Designing a nanobody against an iron-molybdenum cofactor biosynthesis domain protein

The target is a dinitrogenase iron-molybdenum cofactor biosynthesis domain-containing protein from Bacillota, or possibly one domain of it.

Target sequence: MRIAIPVVSGEVFSPLANAEAFHFYEDDHGKIVREFLEPMEENGTDAAVGLLERYGIDALLCGTIDDTERTAVGMAGIMLFPGYSGKADDAALRFLSGSVVSDPNNHCNACGFKGACSLKDKGGCGGN

The binder is a 122-residue nanobody that starts as: EVQLVESGGRLVRTGGSLRLSCAASGRTSSINLMGWFRQAPGKEREVVAAIALRKGTTWHADFVKGRFTISRDNAKNTVYLQMNSLKPEDTAVYYCAASLSLIVLESAFDYWGQGTQVTVSS

Predicted starting complex, target first:
């Protein structure tokens, strides 16, 4: 599986159209066998998706994603895993372990597929 | 509209195997992603596995890695979850879900089945 992360200074960056580079990781049976940084020569969603397609990317890890980005990446058939932040290497390692990143309210929200700290109602993130 | 129907949930012993099926019908041509979720009593619903229908890329959560495998029938709108080495903690209602996007988050899935109960006995 080939994984891409949009980065600025080695950290997950959004929007992907304005990233300085993509950090690419190649997974073979749960182990990173290759990684490299690919600078973006042009800004914009089309340039970003074109780069991802050129390298045969299977999964994109990002922070946030807007509707334009979602559509363009989706037309390329690339899985999207939003909600990542911090060091790109850490995000890649978490992803390759098979973990889904919690939404921004992980410690307060139980309605996602991620951990939560408390529940307002069974599926919500609230003052519980 | 899209309808999803799960089947195959039943009682199995620890260490046993089970295959779940999800048949999609209706306006399925716009579906880009299918996945399996589960919800145990008193716990949050969590993603188990996902498959990108166009590229065939699969993803599995770490708690099922090496034990569960998502797959699809190339000729049919059917997705499977092969469940091996079952443990009591795998006891849950399993849901099939489909998305018009490729975002692997519960909130991004547009269509849901009614769920099928899987119970793993000691």
């Amino acid at each position: 599986m080939r994984i891409a992360i949009p980065v600025v200074s080695g950290e997950v960056f959004s929007p992907l159209a304005n990233a300085e580079a993509f950090h690419f990781y190649e997974d073979d049976h749960g182990k990173i066998v290759r990684e490299f940084l690919e600078p973006m020569e042009e800004n914009g969603t089309d340039a970003a998706v074109g780069l991802l397609e050129r390298y045969g990317i299977d999964a994109l890890l990002c922070g946030t994603i807007d509707d334009t980005e979602r559509t363009a990446v989706g037309m390329a058939g690339i899985m999207l895993f939003p909600g990542y932040s911090g060091k790109a290497d850490d995000a890649a390692l978490r992803f390759l372990s098979g973990s889904v990143v919690s939404d921004p309210n992980n410690h307060c929200n139980a309605c996602g597929f991620k951990g939560a700290c408390s529940l307002k109602d069974k599926g919500g993130c609230g003052g519980n | 509209e899209v309808q999803l129907v799960e089947s195959g949930g039943r009682l199995v012993r620890t260490g046993g195997s089970l295959r779940l099926s999800c048949a999609a019908s209706g306006r399925t041509s716009s579906i880009n992603l299918m996945g399996w979720f589960r919800q145990a009593p008193g716990k949050e619903r969590e993603v188990v596995a996902a498959i990108a229908l166009r590229k065939g890329t699969t993803w599995h959560a770490d708690f099922v890695k090496g034990r569960f495998t998502i797959s699809r029938d190339n000729a049919k709108n059917t997705v499977y979850l092969q469940m091996n080495s079952l443990k009591p903690e795998d006891t849950a209602v399993y849901y099939c879900a489909a998305s018009l996007s490729l975002i692997v988050l519960e909130s991004a899935f547009d269509y849901w089945g009614q769920g099928t109960q899987v119970t793993v006995s000691s």

The site centres on a hydrophobic target strand running from M79 to P82. Around it lie a helix bearing R70, G74 and M75, a loop bearing I57 and D58, and another helix bearing F95. Numbering is sequential along each chain and follows no antibody scheme. All structures and binding effects here are computed, not measured.

At the start, the binder's CDR3 forms backbone hydrogen bonds from L102 and V104 to target L80, while W59 in CDR2 rests against target M79, F81 and F95. Each variant is made from the best design so far, called the parent.

What does L102->K in CDR3 do? The variant is predicted to bind far worse. The leucine lies against target G74, G77 and I78, whereas the lysine variant cannot be placed reliably. Burying a charge in that snug spot is probably costly.

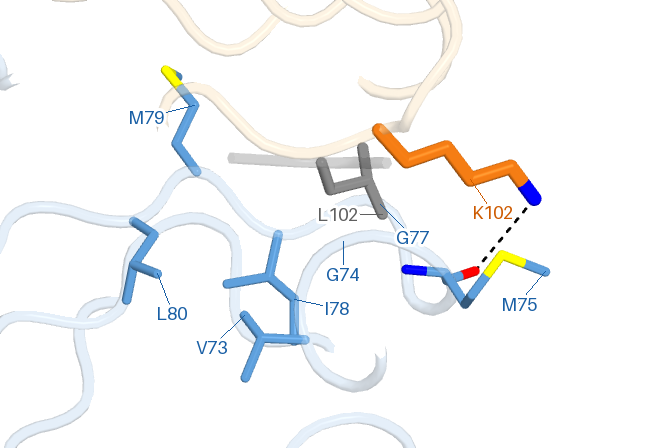
L102->K near target G74, G77 and I78, with the old side chain gray, the new one orange and target residues blue. The close-ups each come from a single predicted structure, whose polar contacts are dashed; only those that persist from model to model count as bonds in the text.

How do S101->V, E106->D and S107->K fare together in CDR3? They come out behind in the prediction. In the parent, S101 touches target R70, E106 grazes target C111 to F113, and S107 has no lasting partner. The variant's placement is uncertain, so its contacts offer no explanation.

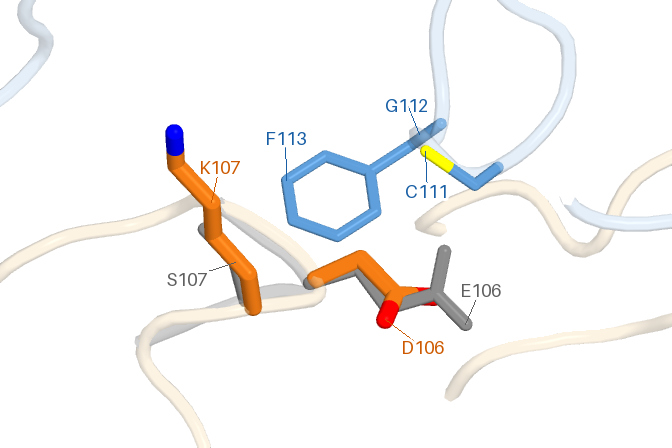
S107->K and E106->D laid onto the parent's pose, near target C111, G112 and F113.

What about I103->F, L105->I and S107->G in the same loop? The modelled interaction gets weaker. F103 keeps the contacts with target R70, L80 and P82 and adds I65 and F113. I105 reaches beyond target P82 to P104 and F113, while position 107 stays free. The binder shifts and its framework V47 leaves target V100, so the added contacts may come at the expense of overall fit.

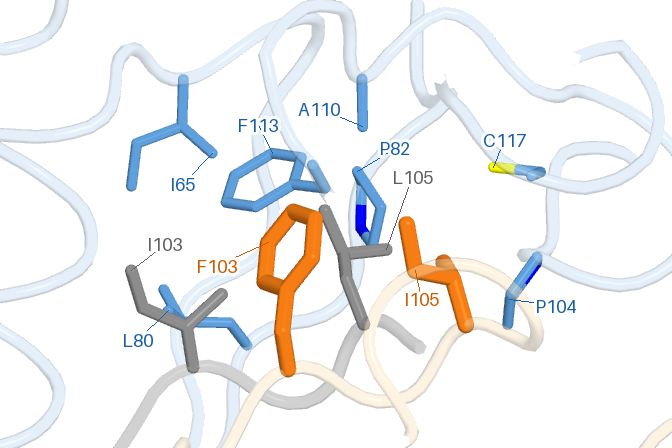
I103->F and L105->I among target I65, L80, P82, P104 and F113.

What follows from I103->V with A108->E, both in CDR3? This variant is expected to be a stronger binder and becomes the parent. Valine preserves the packing against target R70, L80 and P82. Alanine had no steady partner, but E108 forms a salt bridge with target R70. That charge pair is the likely gain, although neither replacement is tested alone.

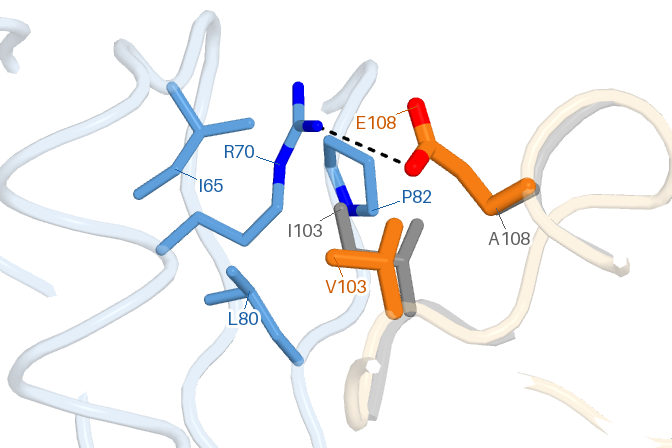
I103->V and A108->E with target I65, R70, L80 and P82.

What is the effect of T57->I in CDR2? It is predicted to weaken binding. Isoleucine keeps the contact with target M79 and adds D58, but binder R54 and K55 lose their hydrogen bonds to the target backbone at M75 and I57. In this setting, the bulkier side chain seems to displace its neighbours.

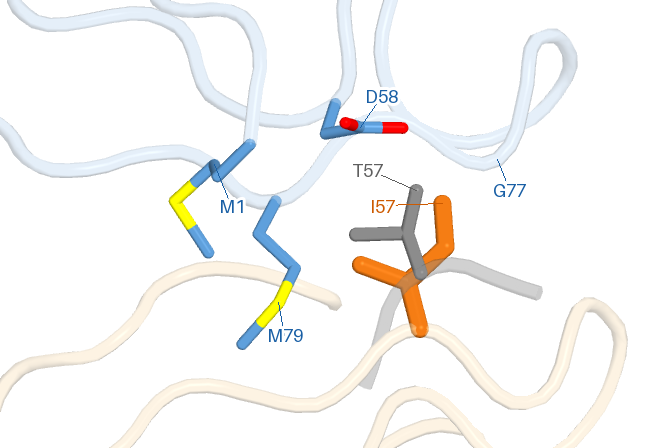
T57->I beside target M1, D58, G77 and M79.

And if T57->I comes with S101->D and V104->W in CDR3? The variant falls far behind in the prediction. It has no dependable pose to compare with the parent, where T57 meets target M79, S101 meets R70, and V104 bonds to L80 while leaning on F81. Tryptophan may be too large for that backbone pairing, but its effect is not isolated.

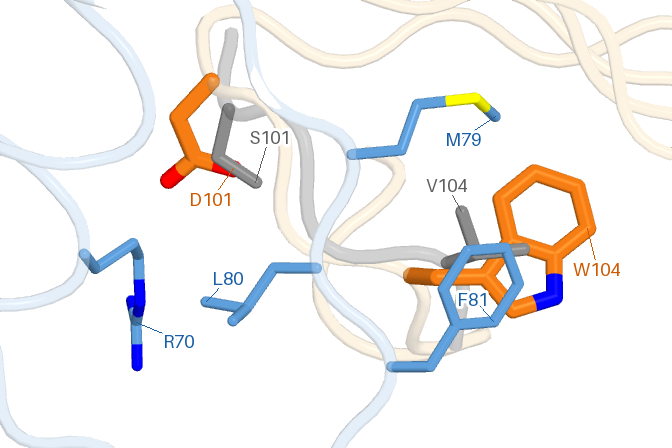
V104->W and S101->D laid onto the parent's pose, near target R70, M79, L80 and F81.

How does R54->K in CDR2 combine with L102->D and V103->P? The modelled interaction gets much weaker. The parent's V103 lies against target R70, L80 and P82, with L102 bonded to L80, but no trustworthy arrangement emerges for the variant. Aspartate again puts a charge at 102, and proline could distort the backbone beside it.

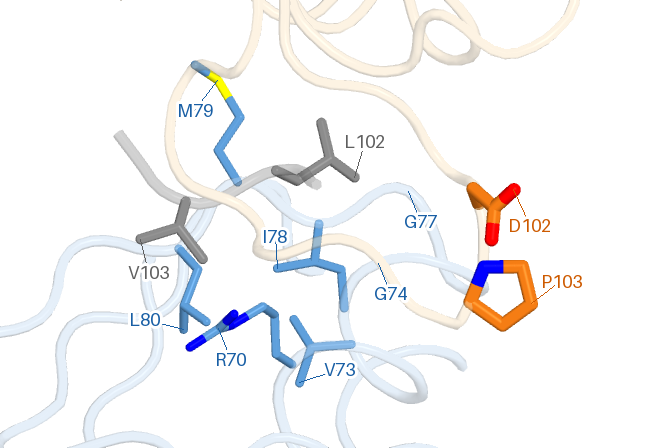
L102->D and V103->P laid onto the parent's pose, near target R70, G74, I78 and L80.

What does K55->R in CDR2 change? It is predicted to strengthen binding and is carried forward. Lysine hydrogen-bonds to the backbone of target I57. Arginine keeps that bond, adds bonds to the backbone of A76 and G77, and forms a salt bridge with D58. Its broad guanidinium group appears well suited to spanning these oxygens. As the pose adjusts, binder W59 also bonds to the backbone of target F95, and binder H60 and G66 meet target G98.

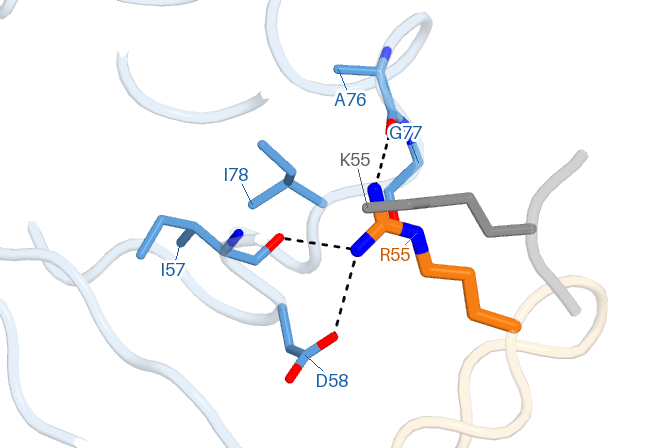
K55->R with target I57, D58, A76 and G77.

What happens with W59->I and L102->N? The result is expected to be a much weaker binder. Tryptophan touches target F81 and F95, whereas I59 loses F95 and lies against M1, M79, F81 and V100. N102 gives up packing on target G77 and M79 but bonds to the backbone of I78. Losing the large aromatic ring is a plausible cause, though asparagine may contribute.

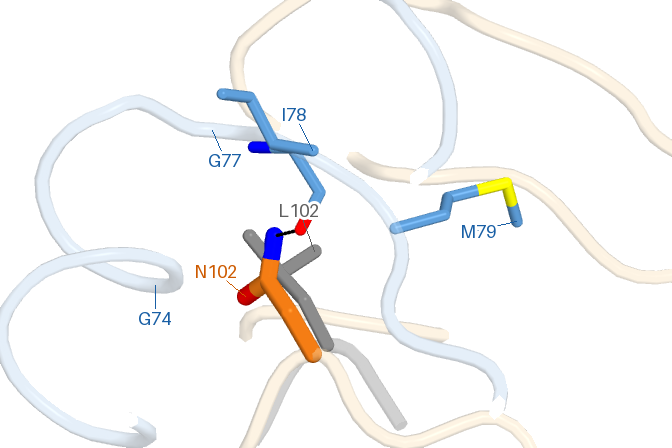
L102->N near target G74, G77, I78 and M79, with the parent laid onto the new pose.

How does L105->Q in CDR3 fare? The variant is predicted to bind worse. Both side chains only brush target P82, so the local contacts do not explain this. Elsewhere, the binder loses its W59 bond to target F95 and its H60 and G66 contacts with G98.

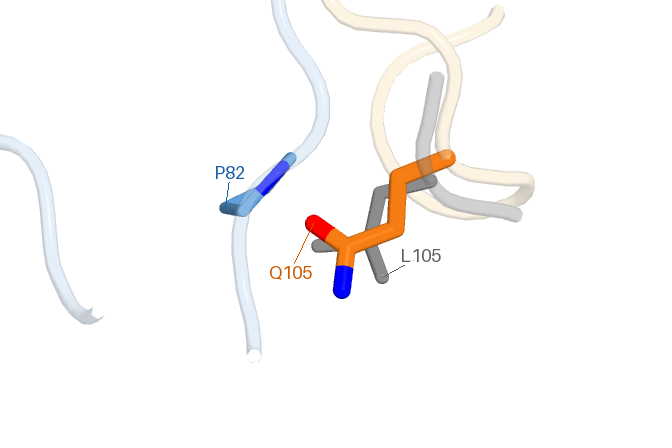
L105->Q beside target P82.

What comes of T58->G in CDR2 with L102->T and E108->T? Together they are predicted to weaken binding. Position 58 hardly meets the target before or after. T102 packs less widely than leucine but bonds to the backbone of target I78. T108 gives up the salt bridge with target R70, a likely part of the cost.

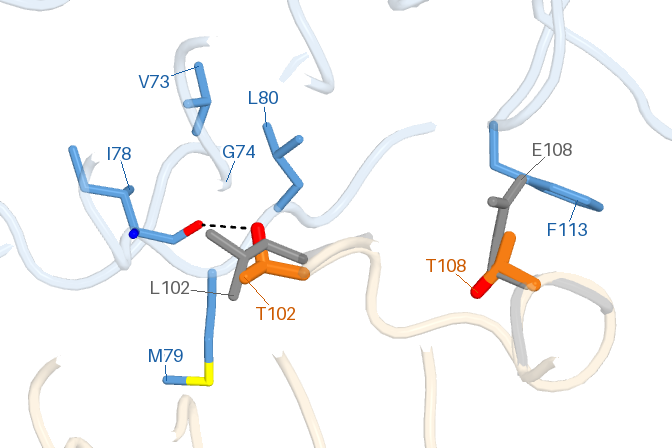
L102->T and E108->T near target G74, I78, L80 and F113, with the parent laid onto the new pose.

What if T58->G instead accompanies W59->I and L102->I? This variant is predicted to bind far worse. G58 stays marginal, I59 touches target M1, M79, F81 and F95 without the hydrogen bond to F95, and I102 retains the backbone bond to target L80. Both variants lacking W59 do very poorly, which suggests, without proving, that the ring matters.

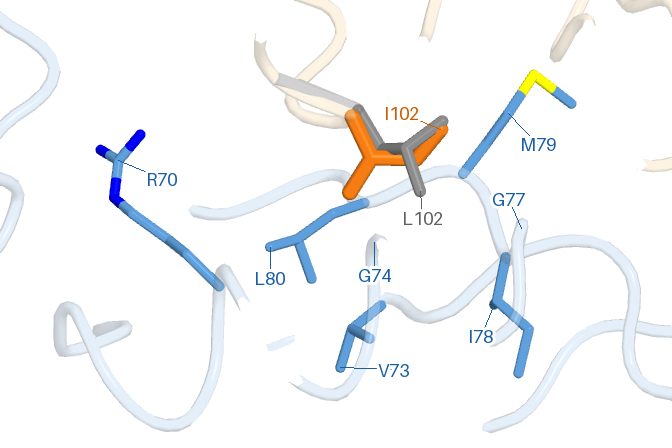
L102->I near target V73, G74, G77, I78 and L80, with the parent laid onto the new pose.

Where do S101->D and L102->T leave the design? Predicted binding is about unchanged, and the parent stays. Serine only skims target R70 in this parent, whereas D101 forms salt bridges with R70 and K120. T102 again trades packing for a bond to target I78, and binder R55 loses its bond to A76. The gains and losses may cancel.

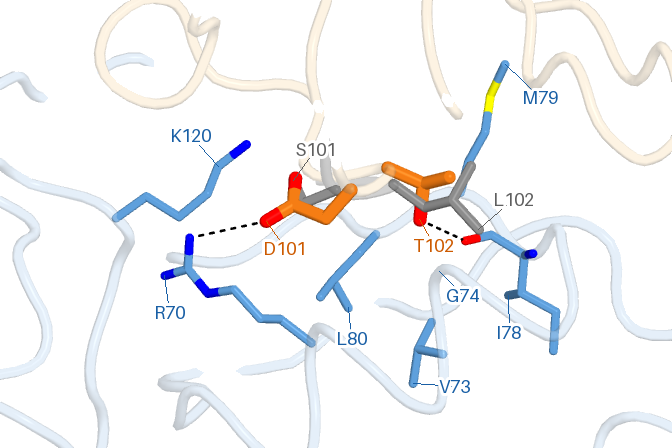
L102->T and S101->D near target R70, G74, I78 and K120, with the parent laid onto the new pose.

What does N32->L in CDR1 do? The modelled interaction becomes far weaker. Asparagine has no stable target contact, and leucine just grazes target G74. Binder R55 and W59 lose their bonds to target A76 and F95, but that also happens in milder cases, so the contacts leave the size of this drop unexplained.

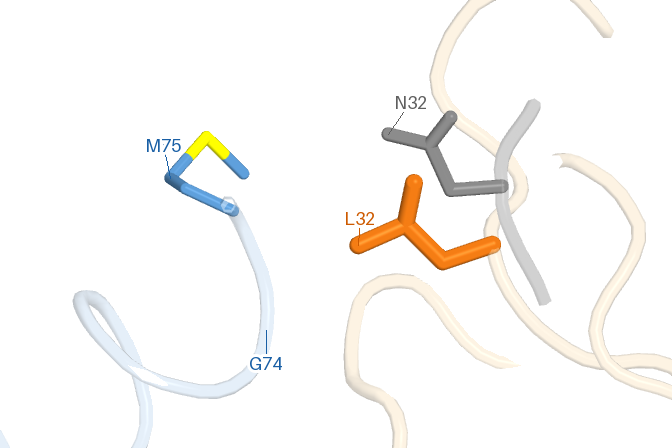
N32->L near target G74 and M75.

How does T57->I behave now that the parent carries R55? It comes out far behind in the prediction. Isoleucine again adds target D58 to the contact with M79, while binder R55 loses its bond to A76 and W59 its bond to F95. On its own, this replacement again seems to unsettle CDR2.

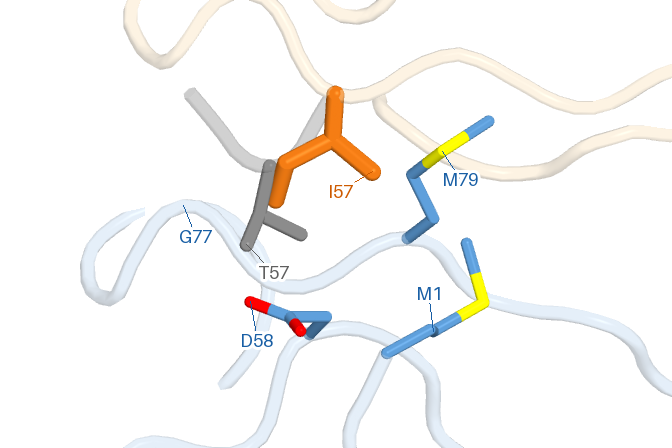
T57->I with target M1, D58, G77 and M79.

What results from combining T57->I, S101->N and L102->T? The variant is predicted to bind better and becomes the parent. Position 57 moves from target M79 to D58, and N101 settles against target R70, which serine only skimmed. T102 packs less than leucine but bonds to the backbone of target I78. Binder R54 gains target M75 and G77, and W59 regains M79, although R55 and W59 lose some hydrogen bonds. Since T57->I alone is unfavourable, the benefit probably depends on the combination.

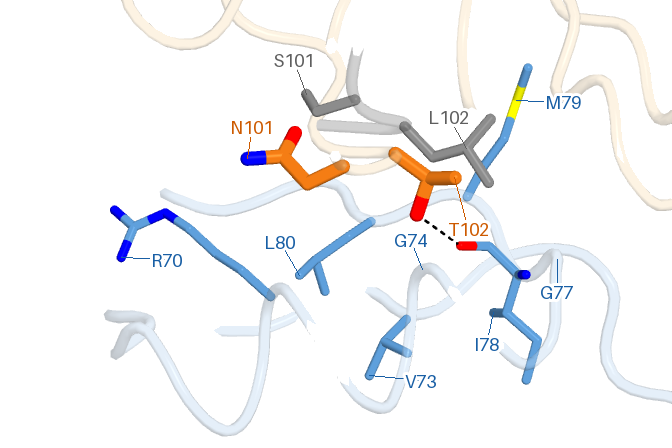
L102->T and S101->N among target R70, G74, I78 and L80.

This variant is the best overall and is expected to be a far stronger binder than the starting design. It carries K55->R, T57->I, S101->N, L102->T, I103->V and A108->E.

Final sequence: EVQLVESGGRLVRTGGSLRLSCAASGRTSSINLMGWFRQAPGKEREVVAAIALRRGITWHADFVKGRFTISRDNAKNTVYLQMNSLKPEDTAVYYCAASLNTVVLESEFDYWGQGTQVTVSS

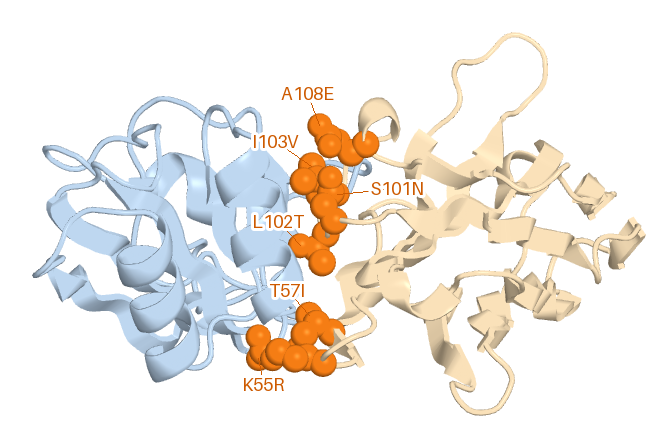
The whole final complex, with the target pale blue, the binder pale orange and side chains that differ from the start as orange spheres.

For this target, the predictions favor a CDR3 whose backbone pairs with target L80 through positions 102 and 104, with compact valines at 103 and 104 over the hydrophobic strand. Position 102 suits an uncharged residue, either leucine or, in the right company, threonine. Around that core they favor glutamate at 108 facing target R70, arginine at 55 reaching target D58 and nearby backbone oxygens, and tryptophan at 59 over target F81 and F95. Isoleucine at 57 is favored only alongside N101 and T102.

The predictions argue against lysine at 102, leucine at 32 and glutamine at 105. Less firmly, because the evidence comes from combined replacements, they also disfavor aspartate at 102, proline at 103, large aromatics at 103 or 104, and the loss of W59 or E108.